Ribosome-binding factor A, a bacterial ribosome assembly protein, posed a problem of mixed chemistry. The site ran from a helix bearing both positive and negative charges, across a strand with exposed backbone groups, to a loop of tyrosine, serine and threonine, so a binder had to cover nonpolar surface while accommodating the polar groups beside it.

Target sequence: MKSYKRSSRVQSKILSSVADLIKKKVNDPRLEMATVTGVKMSDDLHDAYIYFTVYSTGSDRKRLQDEAMEGFDSASGFIRKLLAKQLGVRYMPKIRFIHDI

Starting minibinder, 85 residues: SMIKNMLMGRFYRIKAEFLRLYSLNQKGEKVSEKELDEAIEDIKQLKKDFDEYIDPDDDAVKVMKSQLDTMEKVLKAIKKIVEAQ

All structures and binding effects described here came from computation, not experiment. At the start, the binder's third helix stretched from target Lys13 past Thr35 to Thr57, and its first helix met the target loop from Tyr55 to Thr57. Each trial mutated the baseline, meaning the best binder up to that point.

The first trial put histidine in place of Asn25, which hydrogen-bonded to the backbone of target Thr57, and phenylalanine in place of Met71, which had no steady contact. Computationally, this binder bound more favorably than the baseline and replaced it. His25 kept the hydrogen bond and also rested against Thr57, while Phe71 met target Tyr55. Either ring may have helped by covering more of the loop.

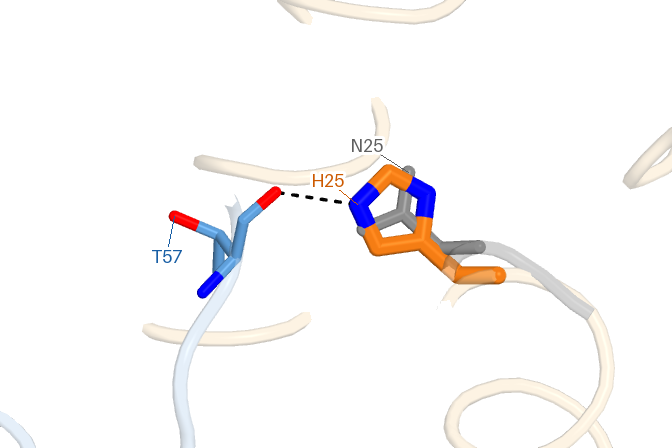
Histidine in place of Asn25 near target Thr57, with the old side chain gray, the new one orange and the target blue. Dashes in these pictures mark polar contacts in a single prediction; only those that persist from model to model count as bonds in the text.

Next came isoleucine in place of Val74, which touched target Met33 and Tyr55, and valine in place of Ile81, which touched target Thr57. Predicted engagement faded sharply, and the baseline stayed. Ile74 kept both partners, but Val81 scarcely reached Thr57, and binder Ser66 lost its hold on target Ala19. Extra bulk at 74 or shorter reach at 81 may have unsettled the third helix.

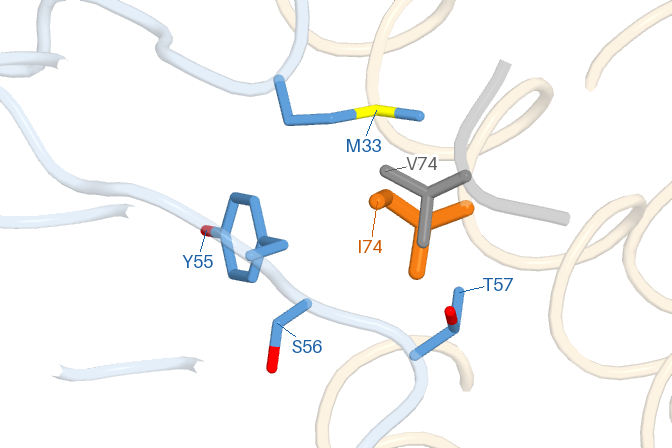
Isoleucine in place of Val74, with target Met33, Tyr55, Ser56 and Thr57.

The third trial put isoleucine in place of Gln67, a third-helix residue hydrogen-bonded to the backbone of target Val36. The prediction placed it below the baseline. Ile67 only grazed target Thr35, and binder Tyr22 stopped packing against target Ser56. A hydrocarbon side chain cannot hydrogen-bond to a strand, which probably explained the loss.

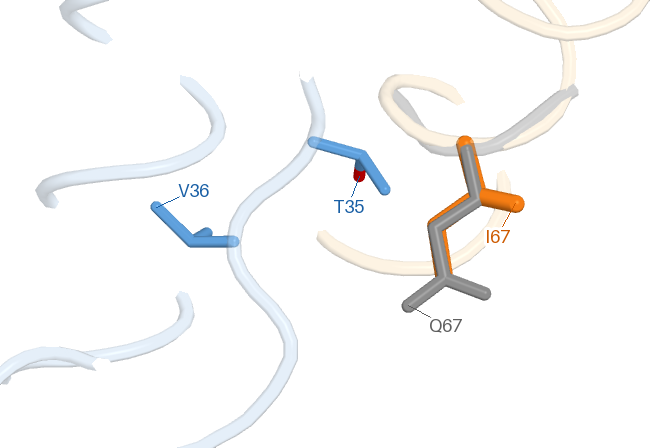
Isoleucine in place of Gln67, with target Thr35 and Val36.

The fourth trial combined arginine in place of Gln26, which skimmed target Ser56, Gly58 and Arg61, with glycine in place of Ser66, which touched target Ala19 and bonded to its backbone. Binding was expected to persist about unchanged, and neither mutation was kept. Arg26 hydrogen-bonded to the backbones of Ser56 and Gly58 but approached the like charge of Arg61, while Gly66 made no steady contact. Gains and losses may have cancelled.

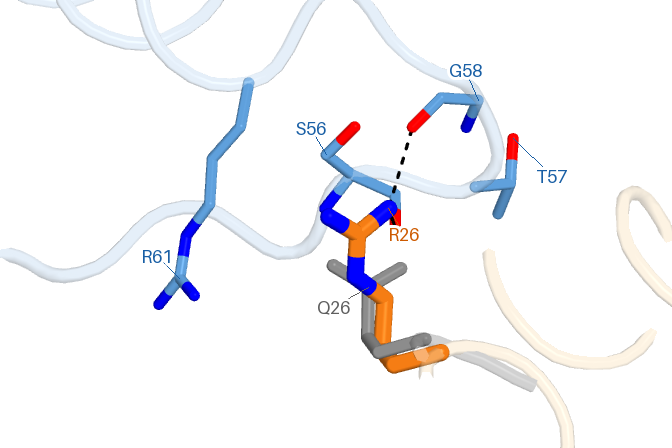
Arginine in place of Gln26, with target Ser56, Thr57, Gly58 and Arg61.

The fifth trial put phenylalanine in place of Tyr22, arginine in place of Gln67 and asparagine in place of Val74. Tyr22 had lain against target Tyr55 and Ser56, bonding to the latter's backbone; Gln67 had bonded to target Val36, and Val74 had touched target Met33 and Tyr55. The baseline was predicted to be much the better binder. The variant could not be placed reliably, so the cause remained unresolved.

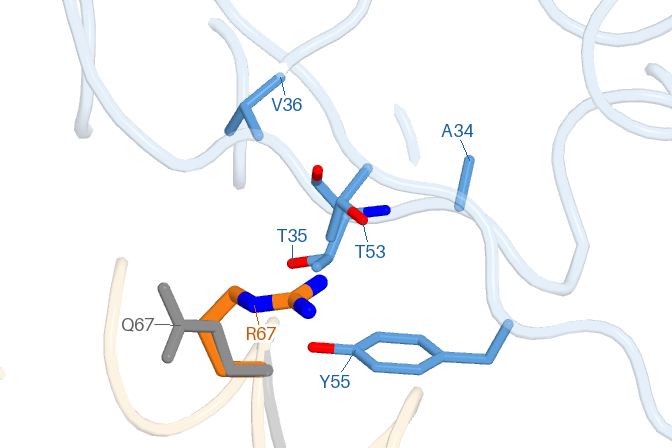
Arginine in place of Gln67, overlaid on the earlier design's pose, with target Ala34, Thr35, Val36, Thr53 and Tyr55.

Isoleucine in place of Leu19, lysine in place of His25 and arginine in place of Phe71 followed. Leu19 had brushed target Tyr55, His25 had held target Thr57, and Phe71 had leaned on Tyr55. Computationally, this binder bound far less favorably than the baseline. No dependable arrangement emerged, although two new positive charges may have suited the loop poorly.

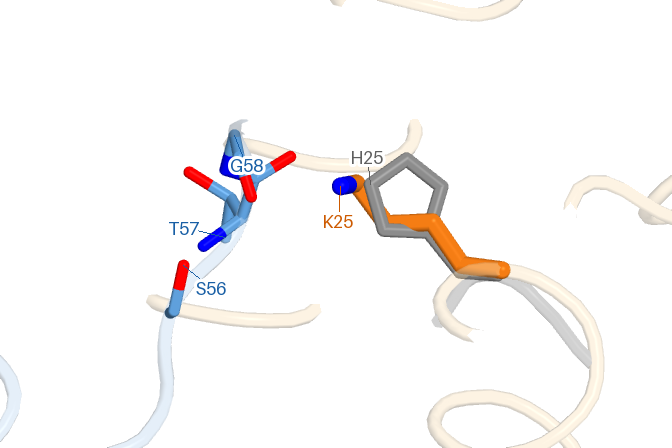
Lysine in place of His25, overlaid on the earlier design's pose, with target Ser56, Thr57 and Gly58.

The seventh trial put glutamate in place of Ser66, beside target Ala19, and valine in place of Ala77, against target Thr57. Modelled engagement fell steeply, and the pair was dropped. Glu66 reached target Ala19, Ile22 and Thr35, hydrogen-bonding to the last, and Val77 added target Met33, but binder Thr70 lost its bond to target Lys23. Partly burying a carboxylate may have cost more than the added contacts returned.

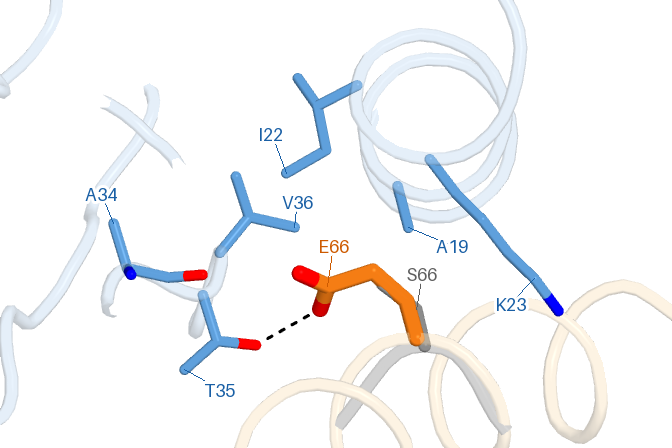
Glutamate in place of Ser66, with target Ala19, Ile22, Lys23 and Thr35.

The eighth trial put glutamate in place of Lys15, a first-helix residue without steady target contact. The prediction placed it above the baseline, and it was carried forward. Glu15 made no steady contact either, so contacts did not explain the gain; longer-range electrostatics was one possibility.

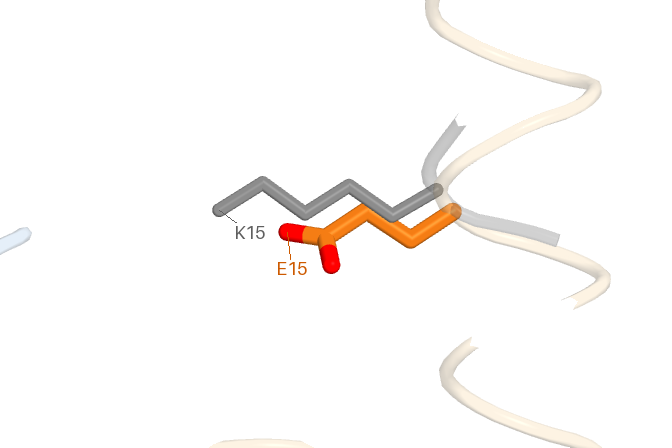
Glutamate in place of Lys15, with no target residue near enough to draw.

The ninth trial paired phenylalanine in place of Tyr22, which touched target Tyr55 and bonded to the target's Ser56 backbone, with leucine in place of Ile81, which touched target Thr57. Binding was expected to weaken greatly, so the baseline stood. The variant had no trustworthy placement. Phenylalanine lacks tyrosine's hydrogen-bonding hydroxyl, a plausible cause that could not be separated from the change at 81.

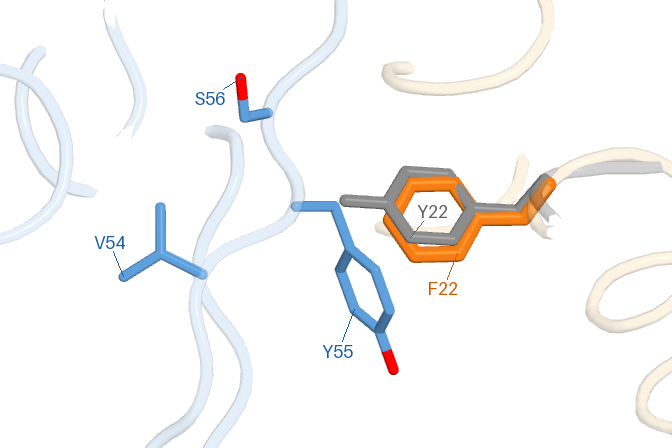
Phenylalanine in place of Tyr22, overlaid on the earlier design's pose, with target Val54, Tyr55 and Ser56.

Then came glycine in place of Phe71, which lay against target Tyr55, and asparagine in place of Lys73, which touched target Glu32. The baseline remained by far the better predicted binder. The variant sat differently, with Gly71 hardly meeting Tyr55 and Asn73 touching target Thr37 and bonding to target Asp100 and Ile101. Losing the ring, or loosening the helix with glycine, may have undermined the original fit.

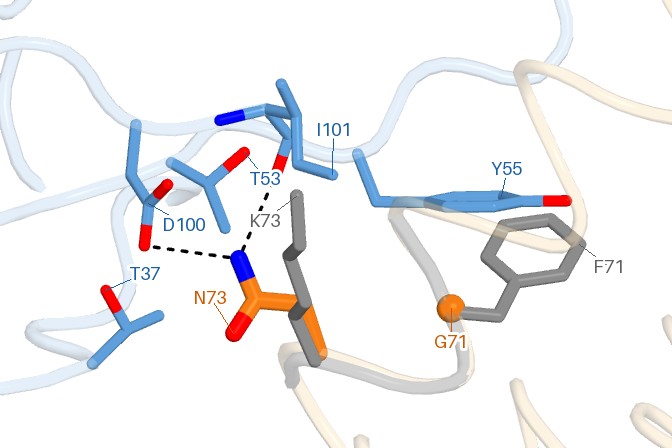
Asparagine in place of Lys73 and glycine in place of Phe71, with the old binder overlaid on the new pose beside target Thr37, Tyr55, Asp100 and Ile101.

The eleventh trial put alanine in place of Gly9, which made no steady contact from the first helix. Computationally, this binder bound comparably to the baseline and was not adopted. Ala9 also stayed off the target, consistent with the neutral result, although binder Lys73 gained a salt bridge with target Glu32.

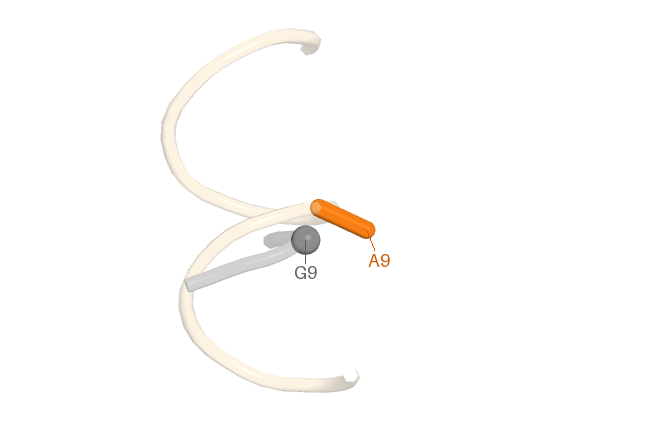
Alanine in place of Gly9, with no target residue near enough to draw.

The twelfth trial put glutamate in place of Lys62, valine in place of Lys65 and lysine in place of Ile81. Lys62 had touched target Asp20 and Ile81 target Thr57, while Lys65 had no steady partner. Predicted engagement faded markedly, and none was kept. Glu62 met target Ser16 and Asp20, Val65 grazed target Lys23, and Lys81 still reached Thr57. Repulsion between Glu62 and Asp20 was one likely contributor.

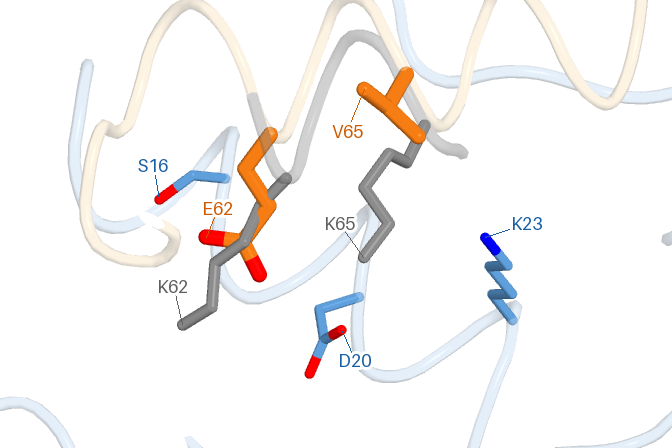
Glutamate in place of Lys62 and valine in place of Lys65, with target Ser16, Asp20 and Lys23.

The next trial put glutamate in place of Asn5, leucine in place of Ala39 and methionine in place of Phe71. Only Phe71 had a steady partner, target Tyr55. The prediction placed the variant below the baseline. Met71 still touched Tyr55, and the other two remained off the interface. A flexible chain may have matched tyrosine less well than a ring, though the distant mutations could also have mattered.

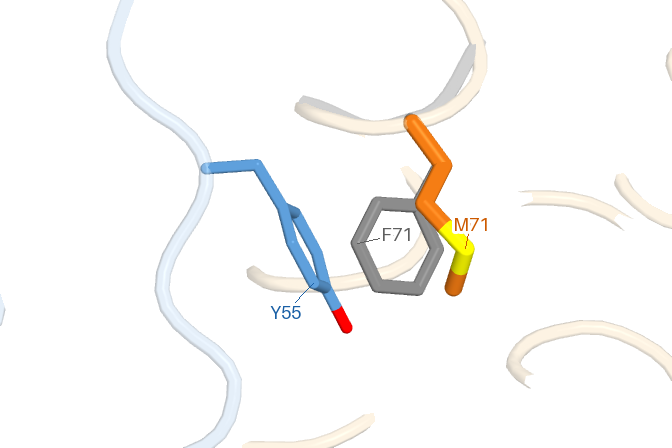
Methionine in place of Phe71, with the old binder overlaid on the new pose beside target Tyr55.

The fourteenth trial put glutamate in place of Met2, tyrosine in place of Ser66 and lysine in place of Ala77. Met2 had no steady partner, Ser66 had held target Ala19, and Ala77 had touched target Thr57. Binding was expected to strengthen, and all three entered the baseline. Tyr66 spread across target Ala19, Ile22, Lys23, Thr35 and Val36, Lys77 added target Met33, and Glu2 stayed clear. Binder Gln67 engaged the target strand, and binder Asp69 formed a salt bridge with Lys23. The ring probably helped by filling the space between the target's helix and strand.

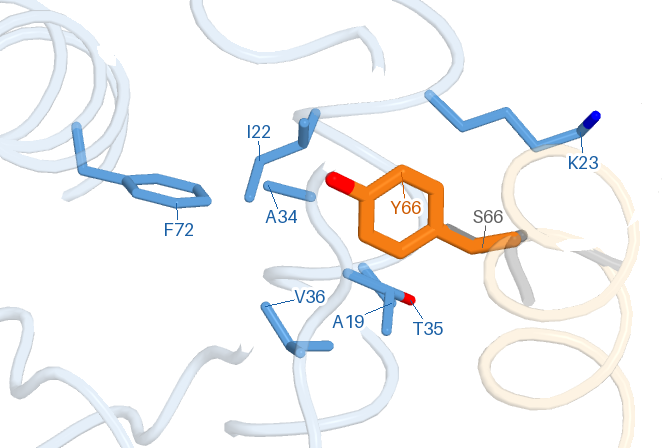
Tyrosine in place of Ser66, with target Ala19, Ile22, Lys23, Thr35 and Val36.

The fifteenth trial put tyrosine in place of Leu19, arginine in place of Asp59 and asparagine in place of Lys62. Leu19 had brushed target Tyr55, Asp59 had a salt bridge with target Lys13 and a hydrogen bond to target Ser16, and Lys62 had touched target Ser16 and Asp20. The baseline was predicted to bind far better. Tyr19 bonded to Tyr55, but Arg59 faced the like charge of Lys13 and Asn62 scarcely reached Ser16. Turning attraction into repulsion plausibly outweighed the new bond.

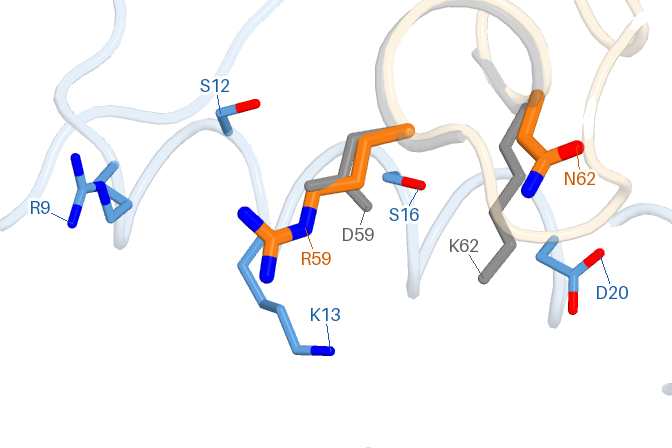
Arginine in place of Asp59 and asparagine in place of Lys62, with target Lys13, Ser16 and Asp20.

The sixteenth trial put valine in place of Phe18, which rested against target Tyr55 from the first helix. Computationally, this binder bound much less favorably than the baseline. Val18 made no steady contact and the binder shifted: its Tyr22 left target Tyr55 and Ser56 for target Met33, while its Glu15 moved against Tyr55. The large ring had apparently kept this helix aligned with the loop.

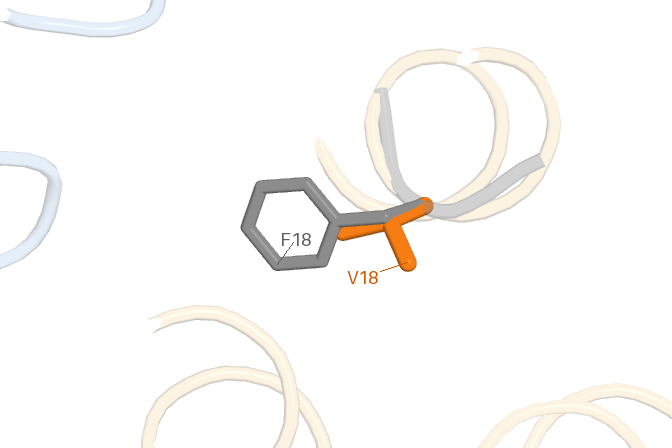
Valine in place of Phe18, with the old binder overlaid on the new pose and no target residue near enough to draw.

Valine in place of Tyr22 was then combined with serine in place of Tyr66. Tyr22 had held target Tyr55 and Ser56, and Tyr66 had spanned the target's helix and strand. Predicted engagement dropped sharply, leaving the baseline unchanged. Val22 only skimmed Ser56, Ser66 only skimmed target Ala19 and Lys23, and binder Thr70 lost packing against target Ala34 and Thr35. Both replacements seemed too short to cover the vacated surfaces.

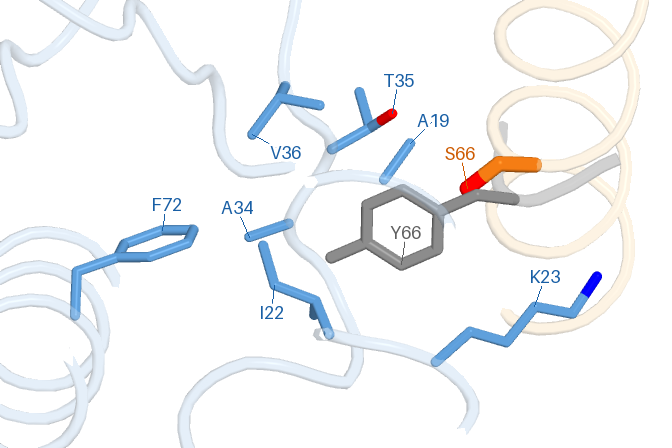
Serine in place of Tyr66, with target Ala19, Ile22, Lys23, Thr35 and Val36.

The eighteenth trial put alanine in place of Tyr66, which touched target Ala19, Ile22, Lys23, Thr35 and Val36. Binding was expected to weaken, and tyrosine was retained. Ala66 reached only Ala19 and Lys23, and binder Gln67 lost its contacts with Thr35 and Val36. This single mutation isolated a contribution from the tyrosine, probably its reach across to the strand.

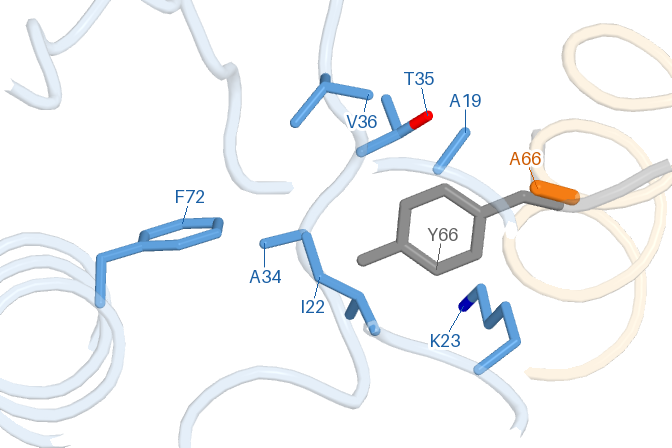
Alanine in place of Tyr66, with target Ala19, Ile22, Lys23, Thr35 and Val36.

The best design overall came from the fourteenth trial and differed from the start at Glu2, Glu15, His25, Tyr66, Phe71 and Lys77. It was predicted to bind far better than the starting design, through a confidently modelled interface.

Final sequence: SEIKNMLMGRFYRIEAEFLRLYSLHQKGEKVSEKELDEAIEDIKQLKKDFDEYIDPDDDAVKVMKYQLDTFEKVLKKIKKIVEAQ

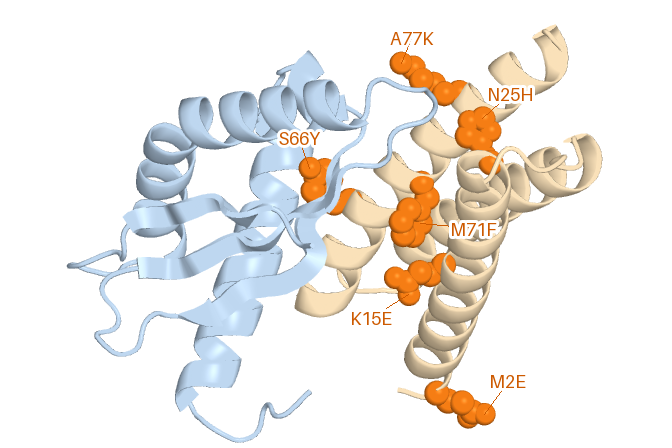
The final complex, with the target pale blue, the binder pale orange and the side chains that differ from the start as orange spheres.

The predictions favored a binder that surrounded target Tyr55 with aromatic side chains, namely Phe18, Tyr22 and Phe71, supported by a compact Val74. The evidence was most direct for Phe18, since the others changed only in combination. Farther along the loop, the favored binder hydrogen-bonded to the target backbone through Tyr22 and His25 and covered target Thr57 with Lys77, Ile78 and Ile81.

At the centre of the site, the predictions favored a large ring at binder position 66 and a hydrogen-bonding glutamine at 67, beside Thr70, which lay along the target strand but was never varied. At the charged end, they favored keeping binder Asp59 opposite target Lys13 and binder Lys62 beside target Asp20. Away from the interface, they preferred glutamate to lysine at binder position 15.

Designs fared worse in the predictions when they shrank the interface rings, gave up the backbone bonds at binder positions 22 or 67, reversed the charges at 59 or 62, or carried glutamate at 66, although many of these changes had companions. New contacts alone were a poor guide: the salt bridge from binder Asp69 to target Lys23 appeared in favored and disfavored variants alike.